# Side-chain swaps in a nanobody designed against an endonuclease

## The starting design

The starting design is a nanobody (VHH) modelled against a largely helical patch of an endonuclease, whose sequence here may be a single domain.

Target: MSETPWWLYLLDCDGRLYTGISTDPQRRYQEHLSGGPKGARFTRAATQVSLLWSAEIGDRSLALRAEHRLRKLPRTRKLAVIEASLDGPAIKTLLSL

Starting design: QVQLVETGGGLVQPGGSLKLSCAASGSSISRYAMGWYRQAPGKQRELVATMTRRGIILSEDSVKGRFTISRDNAKNTVYLQMNSLKPEDTAVYYCNARPPYRIGVQYWGQGTQVTVSS

Backbone model:
């Protein structure tokens, strides 16, 4: 059986966007929300954390490449990805994967 | 909920132009992110361009500068202007509507064939 796929996601942290990957975006979001040692340095200081968008990507290597490319997009582009509700195939096309 | 019908496909020479139309009914396109996808023979359907409800455009790299998505909310119609067409653009082109905040929910038209051949 295939391994659990990796997802790409975007959080809002007090109005700032955070890009991440996880095999379980909801669990990872809860870790960020808790502010504990499992949270990212970027999110630990935030008082409001919301999961804005996620999409299934594939294996870890592909997800890491997707994360890198999405992180480099301007804020306006990241917001458009969220508003357009792009799914996995669509975001992979947008990021040339 | 929303029904989408594409028109404007056809046969065109390399370097030529076509304008595709997507007429929507049953709901206003102002409620959706509207997009164009294409599927070439033997390939998976891929994003060409999408436009958010507020008009922000995302396009794949191979069509930037050549294809322009637009919408006319009053006519409930979305367009794809295709310039400088190449044989690699040959595909069935589909209109797509995605409501915000409903992951996995999307609506498709039946497609229109675009063929770029000398």
């Amino acid at each position: 059986m295939s391994e659990t796929p990796w997802w790409l996601y975007l959080l809002d942290c007090d109005g700032r966007l955070y890009t991440g990957i996880s095999t379980d975006p909801q669990r990872r979001y809860q870790e960020h929300l808790s502010g504990g040692p499992k949270g990212a340095r970027f999110t630990r200081a935030a008082t409001q954390v919301s999961l804005l968008w996620s999409a299934e990507i594939g294996d870890r290597s592909l997800a890491l490449r997707a994360e890198h490319r999405l992180r480099k997009l301007p804020r306006t582009r990241k917001l458009a990805v969220i508003e357009a509700s792009l799914d996995g195939p669509a975001i992979k096309t947008l990021l040339s994967l | 909920q929303v029904q989408l019908v594409e028109t404007g496909g056809g046969l065109v020479q390399p370097g030529g132009s076509l304008k595709l139309s997507c007429a929507a009914s049953g709901s206003s396109i102002s409620r959706y992110a509207m997009g164009w996808y294409r599927q070439a023979p033997g390939k998976q359907r891929e994003l060409v361009a999408t436009m958010t409800r507020r008009g922000i455009i995302l396009s794949e790299d191979s069509v930037k500068g050549r294809f322009t998505i637009s919408r006319d909310n009053a006519k409930n119609t979305v367009y794809l202007q295709m310039n400088s067409l190449k044989p690699e653009d040959t595909a069935v082109y589909y209109c797509n509507a995605r409501p915000p905040y409903r992951i996995g929910v999307q609506y498709w038209g039946q497609g229109t064939q675009v063929t770029v051949s000398s």

Numbering is sequential along each chain, with no antibody scheme. All structures and outcomes reflect a computational prediction of the interface, not a laboratory result.

The binder's CDR2 loop lies along a target helix. Its Leu58 nestles among target Arg77, Ala80, Val81 and Leu94, its Thr52 and Ile56 cover target Ala80, and its Arg54 forms a salt bridge with target Glu83. Binder Ala33, in CDR1, meets target Ala84, while framework residues Tyr37, Leu47 and Glu60 cover target Ala90 and Thr93 between them. From CDR3, binder Arg98 pairs with target Asp87 and hydrogen-bonds to the backbone of target Ser85.

Every swap is made in the binder. Each trial is built on and compared with the template, the best design up to that point.

## The face against the Ala80 helix

Trial 1 makes Arg54Tyr and Leu58Met. Their predicted effect on binding, judged against the template, is a reduction, and they are dropped. The variant has no reliable placement on the target. Tyrosine cannot reproduce the salt bridge to target Glu83, and flexible methionine may fill the hollow by target Val81 and Leu94 less snugly than leucine. Either could be responsible.

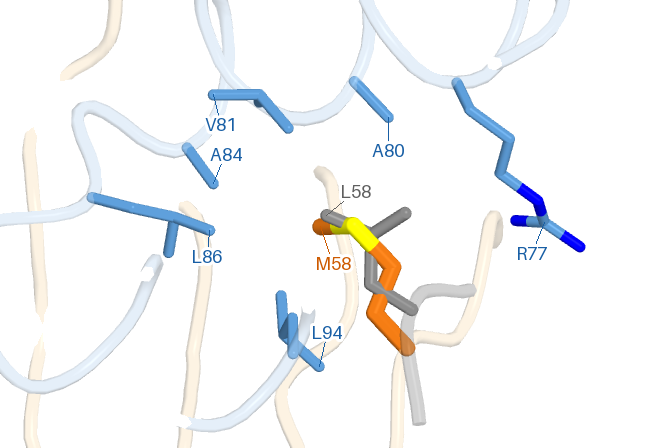
Leu58Met near target Arg77, Ala80, Val81 and Leu94, with the old side chain in gray, the new one in orange and target residues in blue. Only one of the repeated predictions is pictured each time, with dashes for its possible hydrogen bonds; the text goes by what most predictions agree on, which may be fewer bonds.

In trial 2, the predicted verdict on Arg53Ile and Ile57Tyr is reduced binding, so the template stands. Binder Arg53 had no consistent contact, and Ile57 only grazed target Arg77, yet the variant cannot be placed with confidence. Those sparse contacts do not explain the loss.

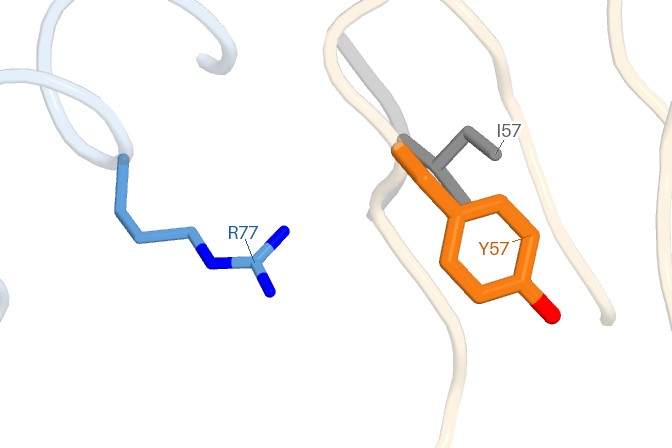
Ile57Tyr beside target Arg77.

Trial 3 makes Thr50Ser and Ile57Asn. Here the swaps sharply lower predicted binding and are discarded. No dependable binding geometry emerges, although binder Thr50 only brushed target Ala84 and Leu86, and Ile57 was similarly marginal. Both swaps remove a β-branched side chain, a type that favors extended backbone, so the pair may weaken the support for CDR2.

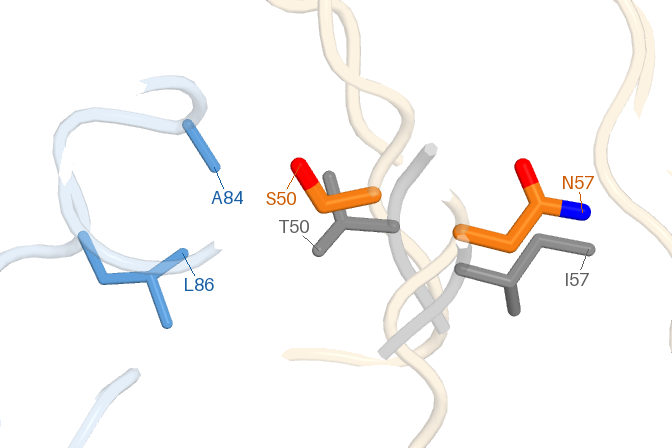
Thr50Ser and Ile57Asn, with target Ala84 and Leu86.

In trial 4, the predicted effect of Leu58Tyr and Arg98Leu is a large reduction, and neither is kept. The variant's position on the target is uncertain. A bulky ring replaces the leucine seated against target Val81 and Leu94, while leucine at binder position 98 can neither pair with target Asp87 nor donate a side-chain hydrogen bond to target Ser85. Their separate costs are unknown.

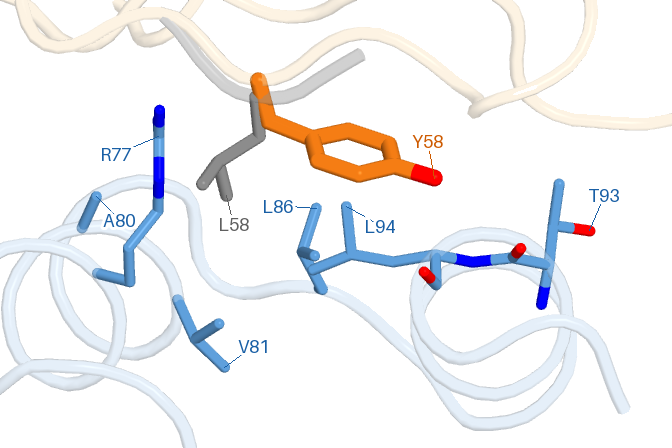
Leu58Tyr, with the variant laid onto the earlier design's pose, near target Arg77, Ala80, Val81 and Leu94.

In trial 5, the modelled verdict on Ala33His and Ile56His is reduced binding, leaving the starting design as the template. The original side chains rested against target Ala84 and Ala80, respectively, and the variant finds no convincing fit. Alanines let a partner approach a helix closely, so a polar ring may be hard to accommodate at either site.

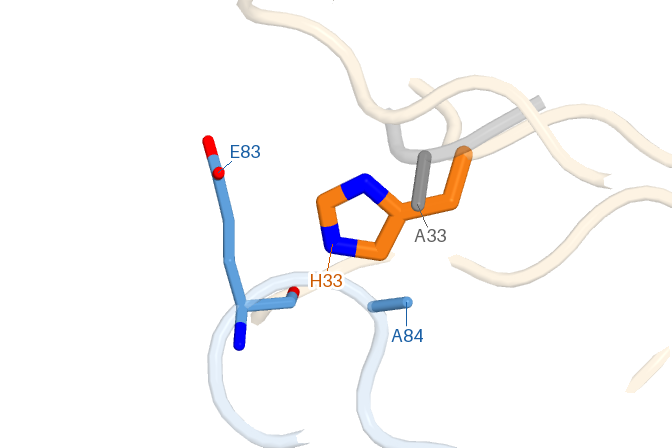
Ala33His beside target Glu83 and Ala84.

## The CDR2 strand and the CDR3 margin

Trial 6 makes Ile57Val and Ile103Pro. Here the swaps raise predicted binding, and the variant becomes the template. Binder Val57 skims target Arg77 as isoleucine did, and position 103 still lacks a steady contact. The gains lie elsewhere: the backbone of binder Arg53 hydrogen-bonds to target Glu83, and binder Tyr101 settles against that same glutamate. Proline may restrain CDR3 in a useful shape, but neither swap is tested alone.

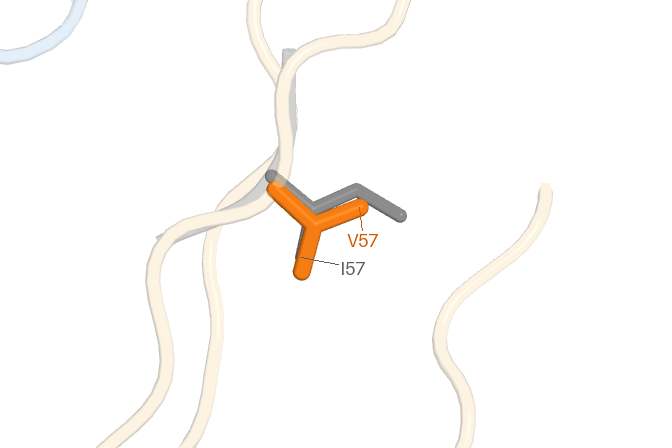
Ile57Val, with no target residue close enough to be drawn.

In trial 7, the computed effect of Ile56Lys and Leu58Ile is a reduction, so both are dropped. Binder Lys56 still lies against target Ala80. Binder Ile58, however, meets target Leu86 in place of leucine's partners Arg77, Ala80, Val81 and Leu94. Hydrogen bonds from binder Arg53 to target Glu83 and binder Asp61 to target Ser96 also disappear. Since isoleucine is as hydrophobic as leucine, shape may matter at position 58.

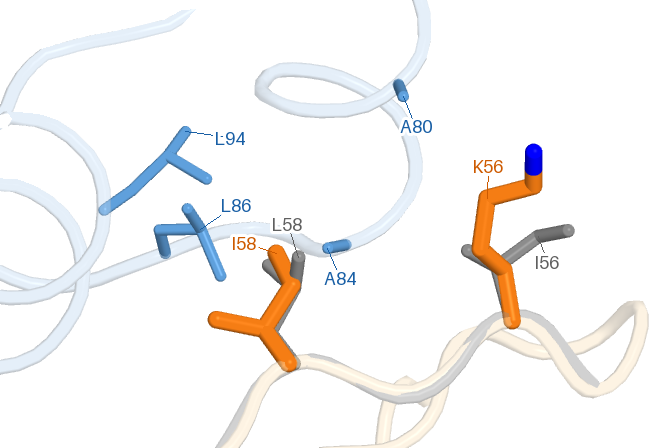
Leu58Ile and Ile56Lys, with the old binder laid onto the new pose, near target Ala80, Ala84, Leu86 and Leu94.

In trial 8, the predicted verdict on Val57Ile and Pro99Asp is essentially unchanged binding, and the template is retained. Binder Ile57 loses the faint contact with target Arg77, while Asp99 grazes target Ser85 as proline did. Binder Arg53 lets go of target Glu83, but new packing between binder Thr52 and target Ala84, and between binder Arg98 and target Ser85, may compensate.

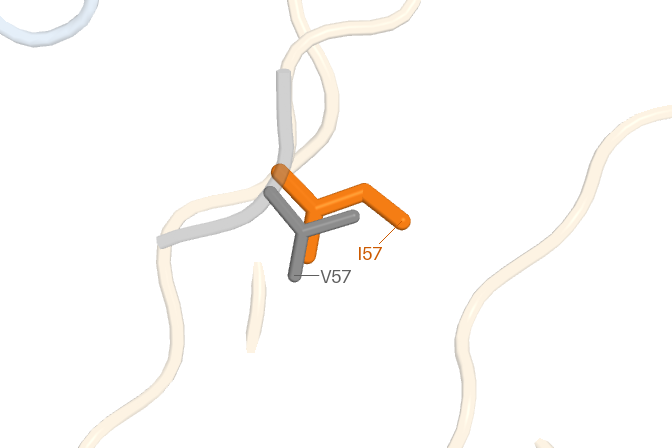
Val57Ile, with no target residue within drawing range.

Trial 9 makes Arg53Lys and Leu58Tyr. Here the swaps lower predicted binding and are not carried forward. Binder Lys53 preserves the salt bridge that arginine makes with target Glu83 in the template, but not the backbone hydrogen bond. Binder Tyr58 keeps target Leu94 and gains Leu86, while leaving Arg77, Ala80 and Val81. The whole binder shifts, parting its Ala33 from target Ala84, which suggests that the ring is too large for leucine's seat.

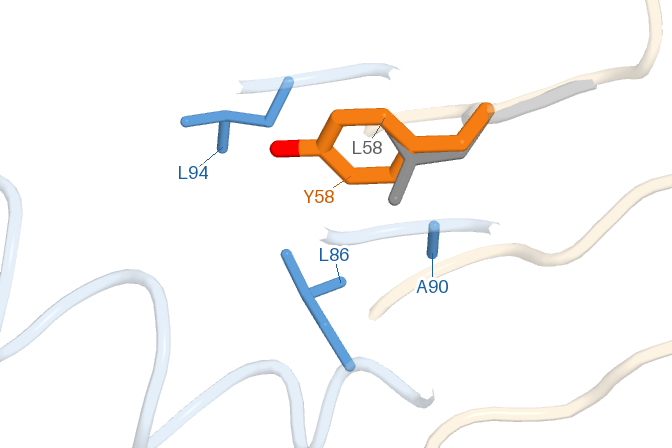
Leu58Tyr, with the old binder laid onto the new pose, near target Leu86, Ala90 and Leu94.

In trial 10, the predicted effect of Ser59Ile is about neutral, and the template stays. Both side chains make only glancing contact with target Leu94, so the added hydrophobic bulk apparently finds little to bury against.

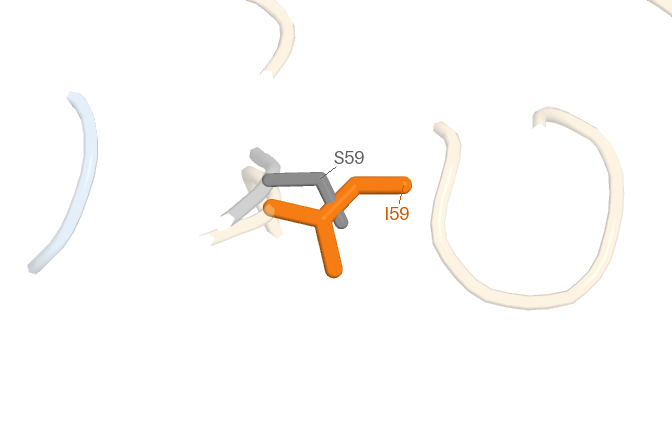
Ser59Ile, with no target residue near enough to appear.

## Around target Glu83

In trial 11, the modelled verdict on Thr52His and Gln106Arg is greatly reduced binding, and both are discarded. Binder Thr52 sat against target Ala80 and Glu83, whereas Gln106 only brushed target Asp87. The variant cannot be positioned reliably. Histidine may crowd the helix, though a cost from the arginine cannot be excluded.

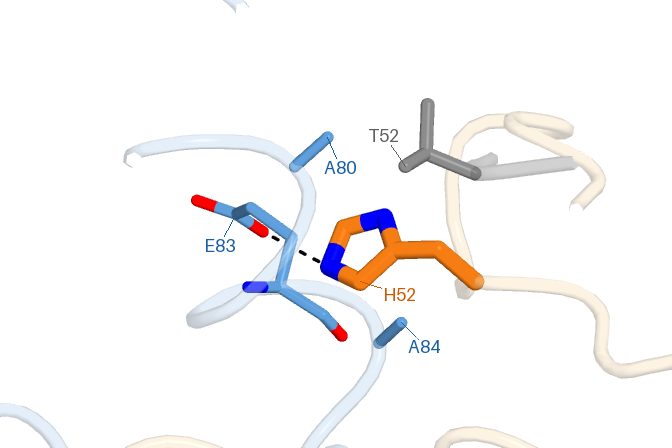
Thr52His beside target Ala80, Glu83 and Ala84.

Trial 12 makes Arg54Lys and Ile56Val. Here the swaps raise predicted binding, and both enter the template. Binder Lys54 gives up arginine's salt bridge and only skims target Glu83, while the smaller Val56 still covers target Ala80. Binder Tyr101 gains a backbone-to-backbone hydrogen bond with target Glu83. Trimming CDR2 may let CDR3 seat better, although the credit cannot be divided between the swaps.

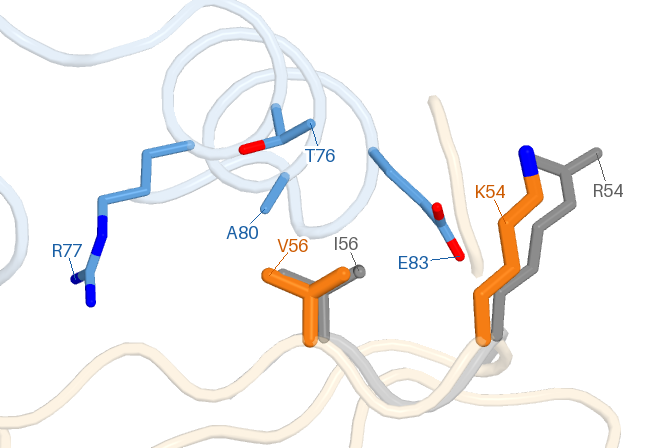
Ile56Val and Arg54Lys near target Thr76, Arg77, Ala80 and Glu83.

In trial 13, the computed effect of Thr52Asp is roughly neutral, and it is not adopted. The binder shifts so that its Asp52 meets target Glu83 and Ala84 rather than Ala80 and Glu83. Binder Val56 leaves target Ala80, while binder Tyr37 gains a hydrogen bond to target Asp87. A small side chain seems tolerable here, even an acidic one beside a glutamate, at the price of a rearranged interface.

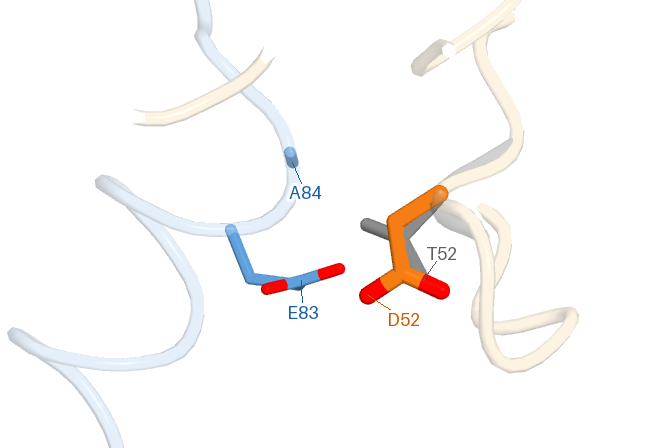
Thr52Asp, with the old binder laid onto the new pose, beside target Glu83 and Ala84.

## CDR3 and the Ser85 loop

In trial 14, the predicted verdict on Tyr101Gln is little change in binding, so the template keeps tyrosine. Binder Tyr101 lay against target Ile82 and Glu83, and its backbone hydrogen-bonded to target Glu83 and Ser85. Glutamine retains only the Ser85 bond. The contacts do not explain why this costs so little, but the ring appears dispensable.

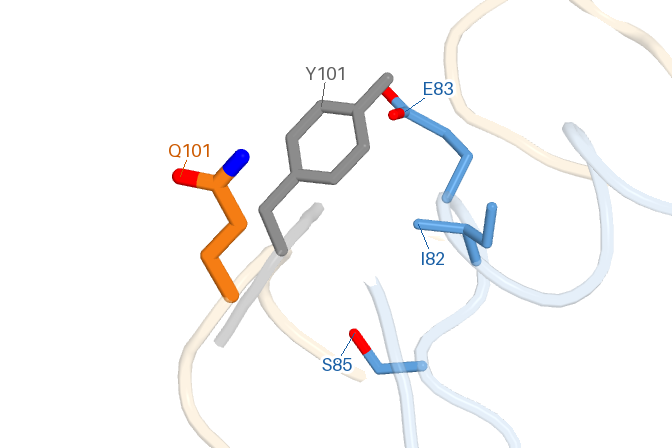
Tyr101Gln near target Ile82, Glu83 and Ser85.

Trial 15 makes Tyr101Thr and Pro103Leu. Here the swaps lower predicted binding and are dropped. Binder Thr101 merely grazes target Ser85, and Leu103 loses proline's light contact with it. Backbone hydrogen bonds to target Ser85 move from binder positions 101 and 102 to Pro99 and Pro100. Since the ring was dispensable in trial 14, an altered loop shape, from threonine's branching or the missing proline, is a plausible cause.

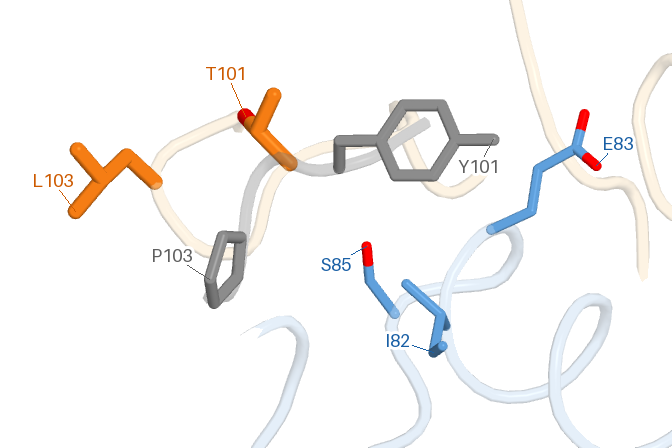
Tyr101Thr and Pro103Leu near target Ile82, Glu83 and Ser85.

In trial 16, the predicted effect of Pro100Ala is an improvement, and it joins the template. Proline only brushed target Glu83 and Ser85, whereas alanine rests directly against Glu83. The gain comes despite the loss of binder Tyr101's backbone hydrogen bond to target Ser85. Removing the proline ring may free the loop to approach the helix more closely.

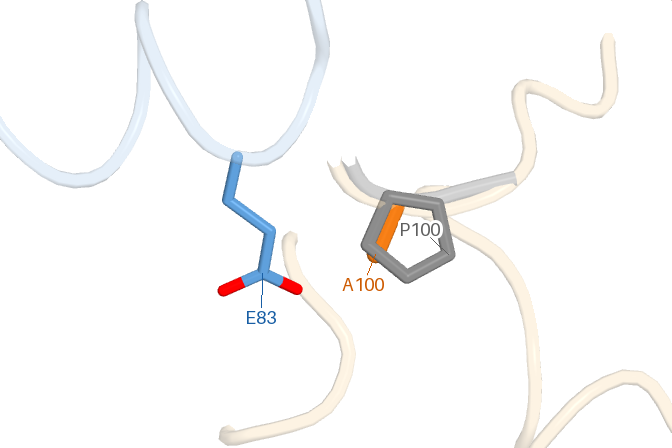
Pro100Ala beside target Glu83.

In trial 17, the modelled verdict on Arg102Trp is much weaker binding, and the swap is discarded. Binder Arg102 hydrogen-bonded through its backbone to target Ser85. Tryptophan instead reaches a separate patch, target Leu51, Trp53 and Ser54, and hydrogen-bonds to the backbone of the last. Meanwhile binder Arg53 releases target Glu83, and binder Leu58 leaves target Arg77. The new contacts appear to come at the expense of the main interface.

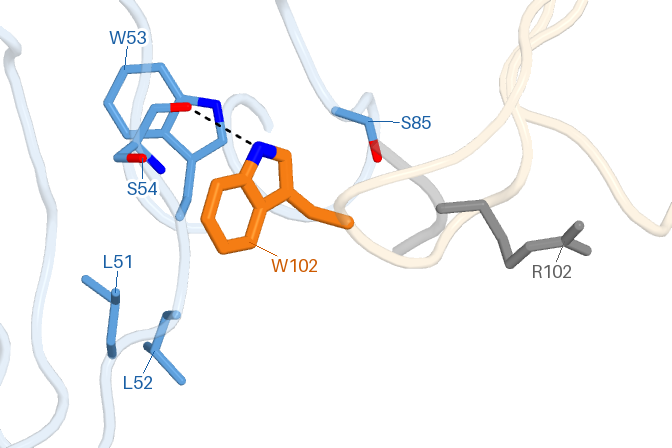
Arg102Trp with target Leu51, Leu52, Trp53, Ser54 and Ser85.

## The assembled interface

The best design is the trial 16 variant, carrying Arg54Lys, Ile56Val, Ile57Val, Pro100Ala and Ile103Pro. It is predicted to bind far better than the starting design, and its interface is modelled with confidence.

Final design: QVQLVETGGGLVQPGGSLKLSCAASGSSISRYAMGWYRQAPGKQRELVATMTRKGVVLSEDSVKGRFTISRDNAKNTVYLQMNSLKPEDTAVYYCNARPAYRPGVQYWGQGTQVTVSS

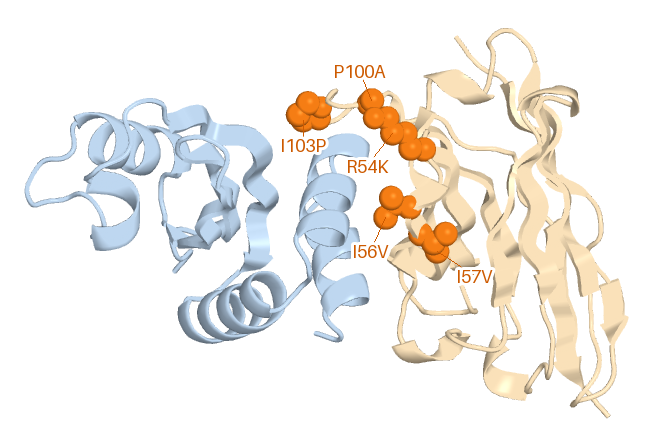
The final complex, with the target in pale blue, the binder in pale orange and side chains that differ from the start as orange spheres.

## What this target wants from a binder

The predictions favor compact side chains along the target helix bearing Ala80 and Ala84: alanine at binder position 33, a small residue such as threonine at 52, and valine at 56. Binder Leu58 fills the hollow formed by target Arg77, Ala80, Val81 and Leu94. Every variant replacing it fares worse in the predictions, although each also carries another swap. Binder Leu47 and Glu60 extend the contact over target Ala90 and Thr93, and Asp61 hydrogen-bonds to target Ser96.

At the polar edge, the favored design places binder Arg53 against target Glu83 and binder Arg98 against target Asp87, while a salt bridge from position 54 appears unnecessary. CDR3 meets target Glu83 and Ser85 largely through its backbone, so loop shape seems to count. The predictions favor alanine at binder position 100, retain proline at 103 and arginine at 102, and accept tyrosine or glutamine at 101. Position 57 accommodates valine or isoleucine.

The predictions argue against tryptophan at binder position 102. Less certainly, because the swaps come in pairs, they disfavor rings at 33, 52, 56 and 58, loss of β-branching at 50 and 57, and loss of the positive charge at 53 or 98. Overall, they favor a close fit to the helix over added bulk.